Nanobody variants against a plasmid stabilization system protein

The target is a plasmid stabilization system protein from Aggregatibacter actinomycetemcomitans.

Target sequence: MHKIIYSENAVQDFEHIVFDLTEYAGFSSAITIFEDIKQAIEVLAYMPLMGVAGSVEGTREIYVRGYRIVYRVSSTEIQISTIIHCKRLYPNFFSNHAFF

Starting nanobody, numbered sequentially along the chain: QVQLQESGGGLVQAGGSLRLSCAASGRTVSGLIMGWFRQAPGKEREFVATVSPILGLPVYADFVKGRFTLSRDNAKNMVYLQMNSLKPEDTAVYYCGASTRRRVTTKLEEYDYWGQGTQVTVSS

Backbone model:
């Protein structure tokens, strides 16, 4: 069984997501979504290769509640790299606008 | 203003375990980035572990993975570092730190409050 490790960036992504969802939908709704994402991540400990190949070389991805969870697999660990809303940011949008 | 006090240090044989505690007063830990750093003689203070302010998610230094577990007890206003499989190179003064920043950080200079430290000595 692999150990789940959150990177600094992934922890911050999660904190940011919960903060934003709390403002939008209230704390109870935000925590429900957080718990759903956390449970899906915990499944990776048993099924490390269940995600599809990620857009970044060497990564894999799963999708939960509209969020993309990017991770790497080693012999002993699942390393969560980033958690991002699937529709929140577009590559071309960022190249033309420097905000958010 | 936050006051921090570490406890739980001591002498232990290699392969042994210790549990460090950090008691906070002045405000709750649930709104702070809380972390552990360590400093061996003749070395700079280095990041060990931190816990995120809202969700209590841990981030660990690479050398610590698999051996140490960070946890937070908001009701007791405490942060704990469970250290297992200790090695002689873990010998250091361990410091609890707190940051008021909005994003989690592993950088020493971004921590605003510090405890006095607790000595951990691991014999071979």
């Amino acid at each position: 069984m692999h150990k789940i490790i959150y990177s600094e960036n992934a922890v911050q992504d999660f904190e940011h997501i919960v903060f934003d969802l709390t403002e939008y939908a209230g704390f109870s709704s935000a925590i429900t979504i957080f718990e759903d994402i956390k449970q899906a991540i915990e499944v990776l400990a048993y099924m490390p290769l269940m995600g599809v190949a990620g857009s970044v070389e060497g990564t894999r991805e799963i999708y939960v509640r509209g969020y993309r969870i990017v991770y790497r697999v080693s012999s002993t660990e699942i390393q969560i790299s980033t958690i991002i809303h699937c529709k929140r940011l577009y590559p071309n949008f960022f190249s033309n606008h420097a905000f958010f | 203003q936050v006051q921090l006090q570490e406890s739980g240090g001591g002498l232990v044989q290699a392969g042994g375990s210790l549990r460090l505690s950090c008691a906070a007063s002045g405000r709750t830990v649930s709104g702070l980035i809380m972390g552990w750093f360590r400093q061996a003689p003749g070395k700079e203070r280095e990041f060990v572990a931190t816990v995120s302010p809202i969700l209590g998610l841990p981030v660990y230094a690479d050398f610590v993975k698999g051996r140490f577990t960070l946890s937070r007890d908001n009701a007791k206003n405490m942060v704990y570092l469970q250290m297992n499989s200790l090695k002689p190179e873990d010998t250091a003064v361990y410091y609890c730190g707190a940051s008021t920043r909005r994003r989690v950080t592993t950088k020493l200079e971004e921590y605003d409050y510090w405890g006095q430290g607790t000595q951990v000595t691991v014999s071979s």

Every structure and binding effect described here is a computer prediction, not a measurement.

The first variant changes isoleucine 54 to leucine in the binder's CDR2 loop, and predicted affinity is about the same. In the starting design, which serves as the reference, Ile54 lies against the target's Glu15 and Phe19 and makes a backbone hydrogen bond to Glu15. Leucine gives up those contacts and rests on Val18 of the same target helix. The two side chains are equal in size and similarly nonpolar, so one modest contact may simply stand in for another. The reference keeps isoleucine.

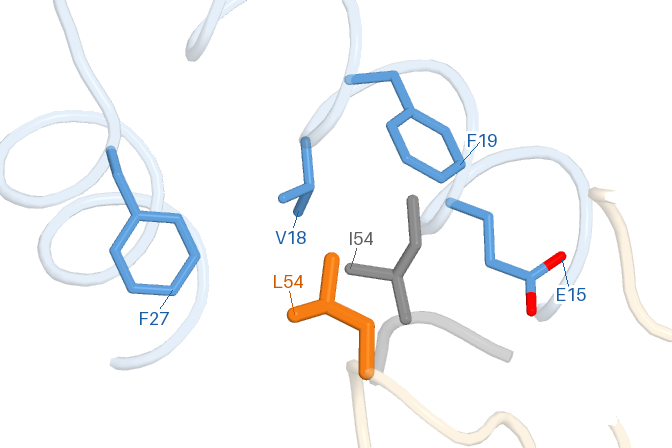
Isoleucine 54 to leucine, with the old side chain in gray, the new one in orange, and the target's Glu15, Val18, Phe19 and Phe27 in blue. The close-ups each come from a single predicted structure, whose polar contacts are dashed; the description keeps to bonds found in a majority of the models.

Changing proline 58 to alanine, also in CDR2, is predicted to be harmless, though it brings no gain. Proline only grazes the target's Tyr6 and Val11, and alanine grazes Val11 alone. With so little contact to lose, the position appears able to do without proline's rigid ring. The change is not kept.

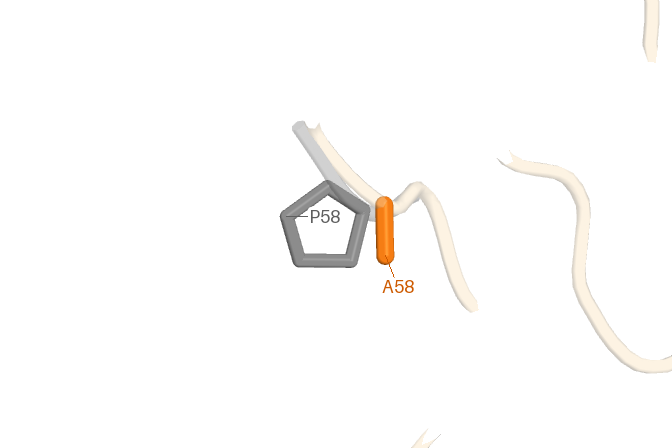
Proline 58 to alanine, with no target residue near enough to be drawn.

At the same position, proline 58 to isoleucine is predicted to strengthen binding. Isoleucine itself only brushes the target's Tyr6, and the main differences lie elsewhere. Its binder neighbor Leu57 gains packing against the target's Tyr6 and Phe34, and Val104 in CDR3 gains a backbone hydrogen bond to the target's Glu15. Meanwhile the binder's Ser52 loses its hydrogen bond to Glu15, and both it and Pro53 stop packing there. Since alanine brings no gain, removing proline is not enough; the branched isoleucine may favor a loop shape that seats Leu57 better among the target's aromatic rings. This variant becomes the reference.

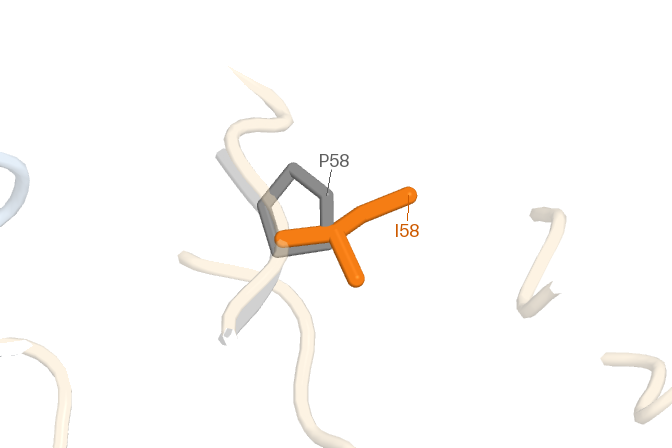
Proline 58 to isoleucine, with no target residue within drawing distance.

Leucine 55 to alanine, in CDR2, is predicted to weaken binding greatly. The reference leucine spans the target's Glu15, Val18 and Phe34, whereas alanine packs only against Phe34 and forms a backbone hydrogen bond to Glu15. The binder's Ser52 and Ile54 also gain hydrogen bonds to Glu15, but Leu57 leaves the target's Phe34 and Val104 leaves Glu15. A methyl group is probably too small to cover this largely nonpolar patch, and the added polar contacts do not seem to compensate. Leucine stays.

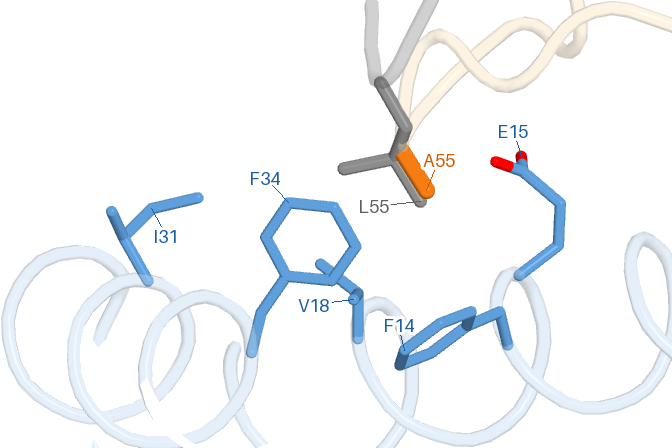
Leucine 55 to alanine, beside the target's Phe14, Glu15, Val18, Ile31 and Phe34.

The next variant combines serine 52 to leucine with leucine 57 to valine, both in CDR2, and is expected to be a much weaker binder. In the reference, Ser52 sits at the edge of contact with the target's Val11 and Glu15, while Leu57 nestles among Tyr6, Val11, Phe14 and Phe34. The variant has no reliable modelled pose, so its contacts cannot be read. Valine may fit that hydrophobic cluster poorly, or leucine may crowd the space that serine occupies, but the two effects cannot be separated. Neither change is kept.

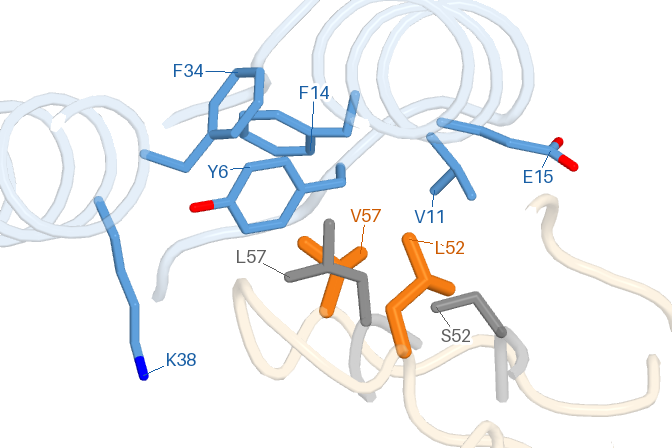
Serine 52 to leucine and leucine 57 to valine, with the target's Tyr6, Val11, Phe14, Glu15, Phe34 and Lys38.

In CDR3, threonine 106 to lysine is predicted to diminish binding. Threonine packs against the target's Glu8 and hydrogen bonds to it through both side chain and backbone. Lysine might seem a natural partner for a glutamate, yet it keeps only the packing and forms no salt bridge in the model. Further off, the binder's Leu57 loses the target's Tyr6, and Val104 gives way to Ser52 and Pro53 at the target's Glu15. A short side chain with a well-placed hydroxyl appears to suit Glu8 better than a long, flexible one of opposite charge. The reference is unchanged.

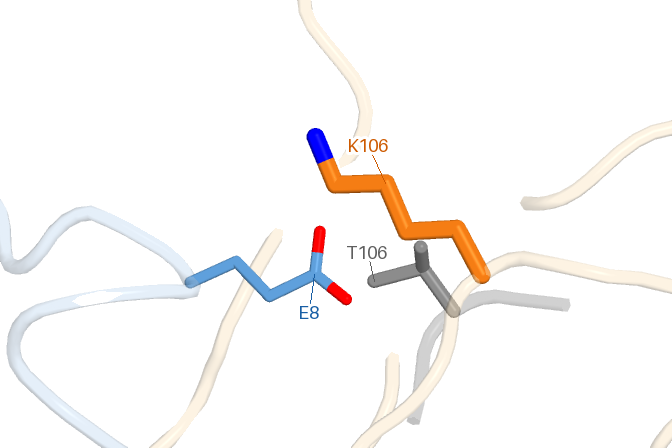
Threonine 106 to lysine, next to the target's Glu8.

Predicted affinity is far lower with valine 104 to alanine, another CDR3 change. Valine lies against the target's Val11 and Glu15, and its backbone hydrogen bonds to Gln12 and Glu15. Alanine retains only the bond to Glu15. Losing a backbone bond through a side-chain change suggests that valine's packing also holds this stretch of the loop in position against the helix. Valine stays.

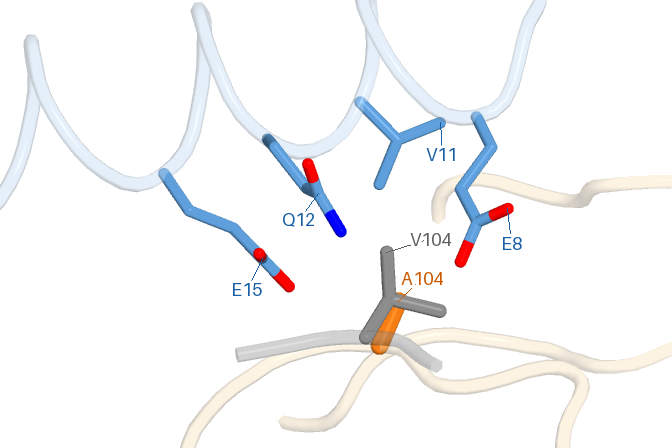
Valine 104 to alanine, with the target's Glu8, Val11, Gln12 and Glu15.

Pairing isoleucine 58 to alanine in CDR2 with threonine 106 to lysine in CDR3 is predicted to be harmful. Position 58 loses its faint contact with the target's Tyr6, and Lys106 again touches the target's Glu8 without threonine's hydrogen bonds. The rearrangements around the target's Tyr6 and Glu15 repeat those seen with lysine alone. Lysine could therefore account for the result, and any added cost of alanine is unclear. Both changes are dropped.

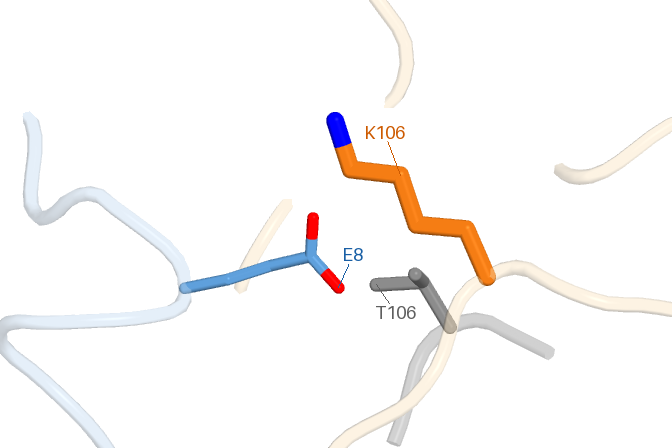
Threonine 106 to lysine in the two-change variant, alongside the target's Glu8.

Valine 59 to threonine, in CDR2, is predicted to weaken binding severely. Valine rests on the target's Glu8 and Val11, and with threonine the model finds no dependable placement for the binder. The two residues have nearly the same shape, but threonine replaces a methyl with a hydroxyl. A plausible reading is that this spot needs a nonpolar surface, since a hydroxyl buried without a partner gives up its bonds to water for nothing. The reference keeps valine.

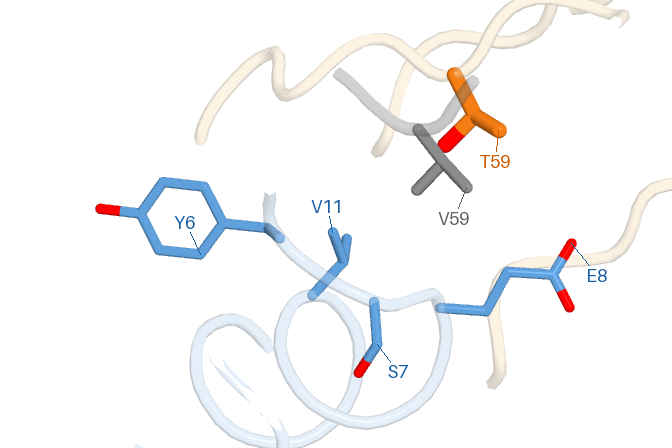
Valine 59 to threonine, near the target's Tyr6, Ser7, Glu8 and Val11.

With leucine 55 to proline, the nanobody is expected to be a far weaker binder. Leucine's packing against the target's Glu15, Val18 and Phe34 gives way to glancing contact with Phe34 and Lys38. The binder's Ile54 takes up packing on Glu15 and Val18, and Ser52 hydrogen bonds to Glu15, apparently without making up the loss. Like alanine, proline lacks leucine's reach, which points to a need for a sizable hydrophobic side chain here. Proline may also strain the CDR2 backbone. It is not kept.

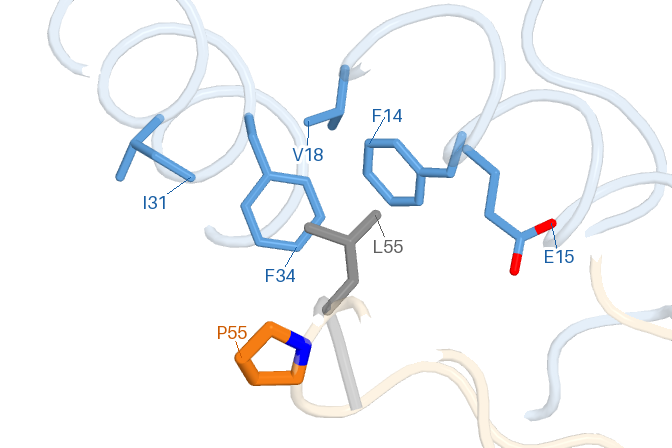
Leucine 55 to proline, with the target's Phe14, Glu15, Val18, Ile31 and Phe34 around it.

A variant with leucine 57 to tryptophan in CDR2 and arginine 102 to glycine in CDR3 has much lower predicted affinity. In the reference, Leu57 fits among the target's Tyr6, Val11, Phe14 and Phe34, and Arg102 lies against the target's Phe19. No trustworthy pose emerges for the variant. Tryptophan could be too bulky for the cluster, while glycine removes the side chain that covers Phe19 and may loosen the loop. Either or both could be responsible, and neither is carried forward.

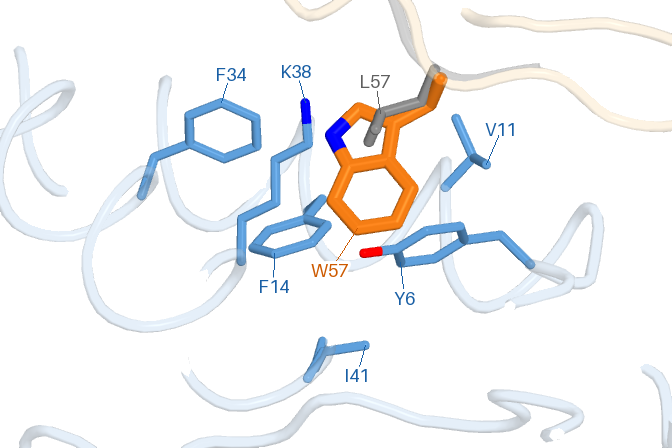
Leucine 57 to tryptophan, overlaid on the reference pose with the target's Tyr6, Val11, Phe14, Phe34, Lys38 and Ile41.

Leucine 57 to phenylalanine together with valine 104 to alanine is predicted to be very harmful. The changes affect Leu57's contacts with the target's aromatic cluster and Val104's contacts with the target's Val11, Gln12 and Glu15, and the resulting pose is too uncertain to interpret. Alanine at 104 is already very costly alone, so this variant says little about phenylalanine at 57. The reference stands.

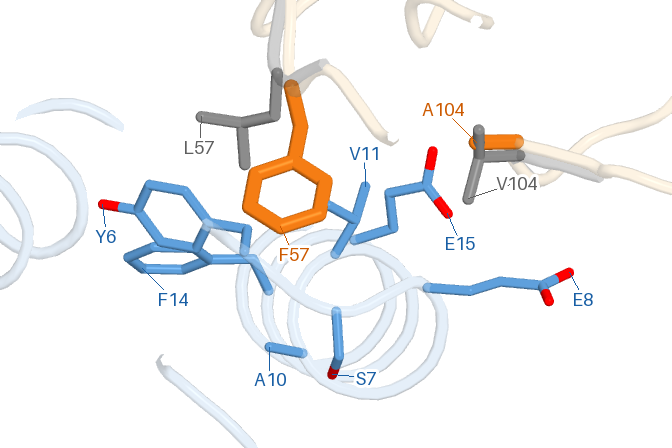
Leucine 57 to phenylalanine and valine 104 to alanine, overlaid on the reference pose with target residues including Tyr6, Val11, Phe14 and Glu15.

Arginine 103 to leucine, in CDR3, is predicted to boost binding. Arginine packs against the target's His16 and hydrogen bonds to it. Leucine gives up that bond but packs against both His16 and Glu15. The histidine ring and the carbon stem of glutamate offer surfaces that a nonpolar side chain can cover, and doing so may be worth more than a hydrogen bond from a flexible arginine. This variant becomes the reference, carrying Ile58 and Leu103.

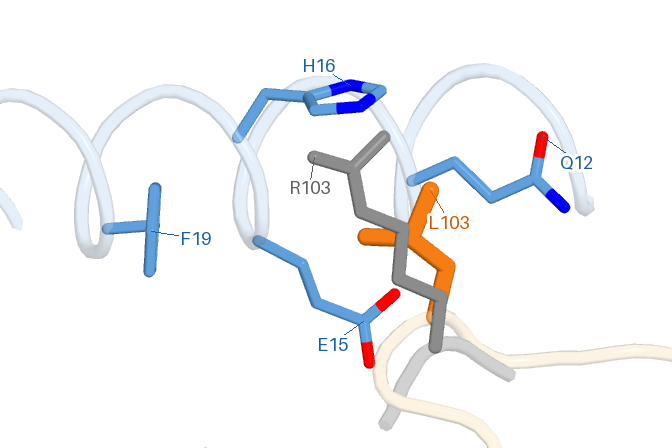
Arginine 103 to leucine, beside the target's Gln12, Glu15, His16 and Phe19.

Changing threonine 106 to alanine is predicted to diminish binding sharply. Threonine's hydrogen bonds and packing with the target's Glu8 all disappear, and the binder shifts so that Ala106 meets the target's Phe27. The binder's Leu57 loses the target's Tyr6 and Phe34, and Ile54 leaves Phe27, while Ser52 and Leu55 gain hydrogen bonds to the target's Glu15. Both alanine and lysine lose the hydrogen bonds to Glu8, which suggests that these bonds help anchor the pose. Threonine stays.

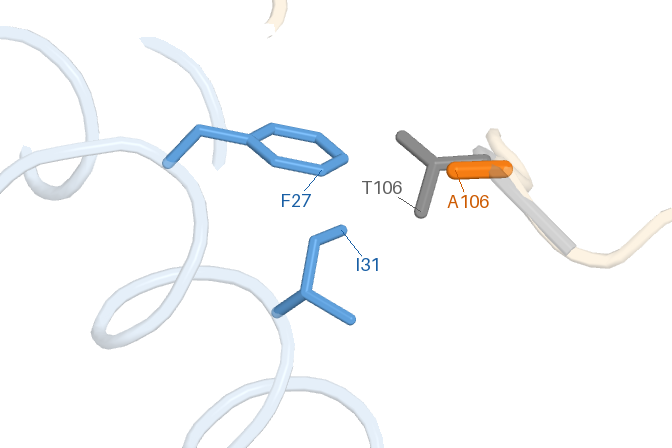
Threonine 106 to alanine, with the reference binder overlaid on the variant's pose near the target's Phe27 and Ile31.

Glycine 31 to serine in CDR1, combined with leucine 108 to proline in CDR3, is predicted to be helpful. Neither position makes lasting contact with the target, before or after. Elsewhere, the binder's Ser52 regains its hydrogen bond to the target's Glu15, and Ile54 moves from the target's Phe27 to Phe19. Both changes restrict backbone freedom and might steady the loops, but the contacts do not establish a cause, and neither change can be credited alone. Both enter the reference.

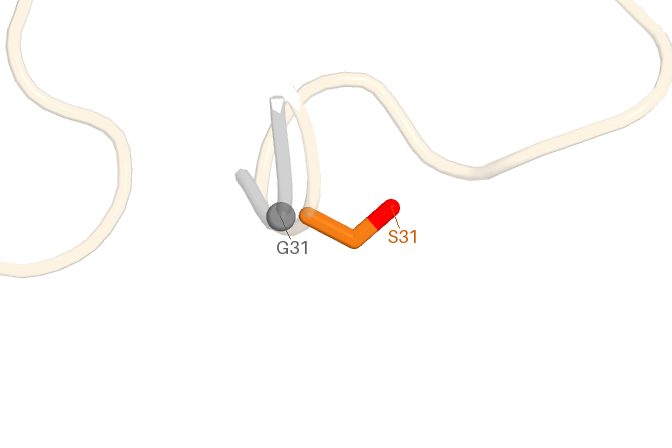
Glycine 31 to serine, with no target residue close enough to appear.

Arginine 102 to valine, in CDR3, is expected to give a much weaker binder. Arginine lies against the target's Phe19, whereas the variant adopts a different pose, with Val102 on the target's Tyr6 and Val11. These contacts reflect a relocated binder and cannot be read as a local gain. Arginine's long chain and flat, charged end suit an aromatic ring, and valine, like the glycine tried earlier, may be too short to take over that role. Arginine is retained.

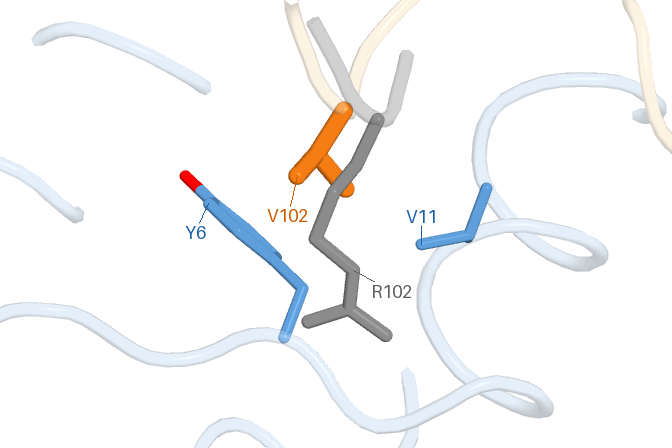
Arginine 102 to valine, with the reference binder overlaid on the variant's pose beside the target's Tyr6 and Val11.

Leucine 103 to isoleucine with valine 104 to arginine, at adjacent CDR3 positions, is predicted to weaken binding greatly. In the current reference, Leu103 covers the target's Glu15, His16 and Phe19, while Val104 packs against Val11 and Glu15 and makes its backbone bonds to Gln12 and Glu15. The variant cannot be placed on the target with confidence. A long, charged arginine may not fit where valine sits, and isoleucine's different branching could also disturb the loop, but their shares are unknown. Neither is kept.

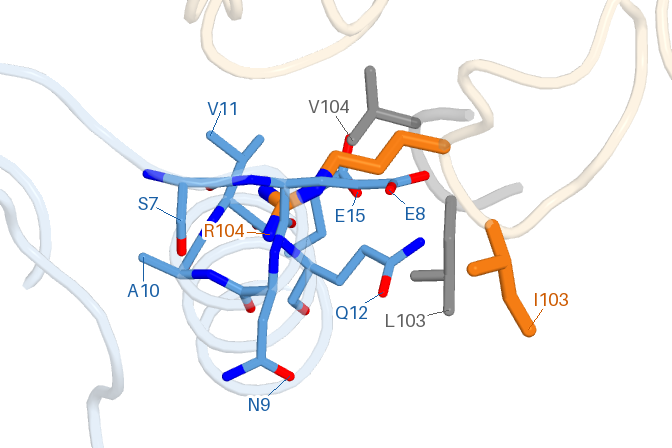
Leucine 103 to isoleucine and valine 104 to arginine, overlaid on the reference pose with target residues including Glu8, Val11, Gln12 and Glu15.

The best design overall carries four changes: glycine 31 to serine, proline 58 to isoleucine, arginine 103 to leucine and leucine 108 to proline. Its predicted affinity is far higher than that of the starting nanobody, and its interface is modelled with confidence.

Final sequence: QVQLQESGGGLVQAGGSLRLSCAASGRTVSSLIMGWFRQAPGKEREFVATVSPILGLIVYADFVKGRFTLSRDNAKNMVYLQMNSLKPEDTAVYYCGASTRRLVTTKPEEYDYWGQGTQVTVSS

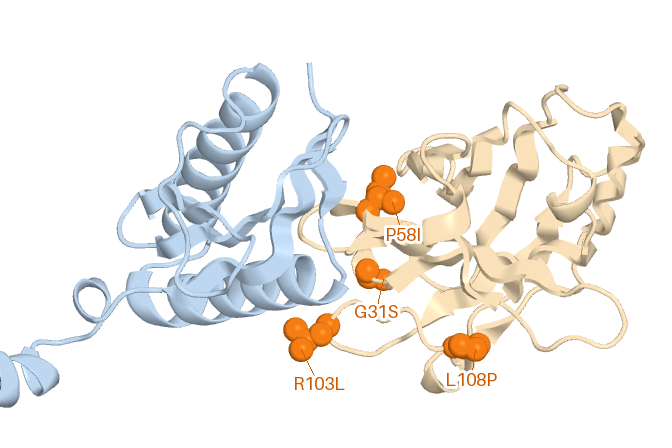
The final complex, with the target in pale blue, the binder in pale orange, and side chains that differ from the start as orange spheres.

For this target, the predictions favor a binder that lays CDR2 and CDR3 along the helix running from Glu8 to Phe19 and covers the nearby Tyr6 and Phe34. In CDR2, they favor medium-sized aliphatic side chains: Leu55 on the target's Phe14, Glu15, Val18 and Phe34, Leu57 among Tyr6, Val11, Phe14 and Phe34, and Val59 against Ser7, Glu8 and Val11. The case for Leu57 rests mainly on its contacts, since it is only ever replaced alongside another change. Binder position 54 accepts either isoleucine or leucine.

In CDR3, the predictions favor Arg102 against the target's Phe19, a nonpolar Leu103 across Glu15, His16 and Phe19, a compact Val104 that packs on the helix while its backbone bonds to Gln12 and Glu15, and Thr106 hydrogen bonded to Glu8. Away from the main contacts, they favor isoleucine at binder position 58, and Ser31 and Pro108 as a pair.

The predictions argue against shortening the binder's side chains at 55, 102 or 104, making 59 polar, or giving up the hydroxyl at 106, even for a charge that complements the target. Extra hydrogen bonds to the target's Glu15 are a poor guide on their own, because they also appear in variants with much lower predicted affinity, where the surrounding nonpolar packing is lost.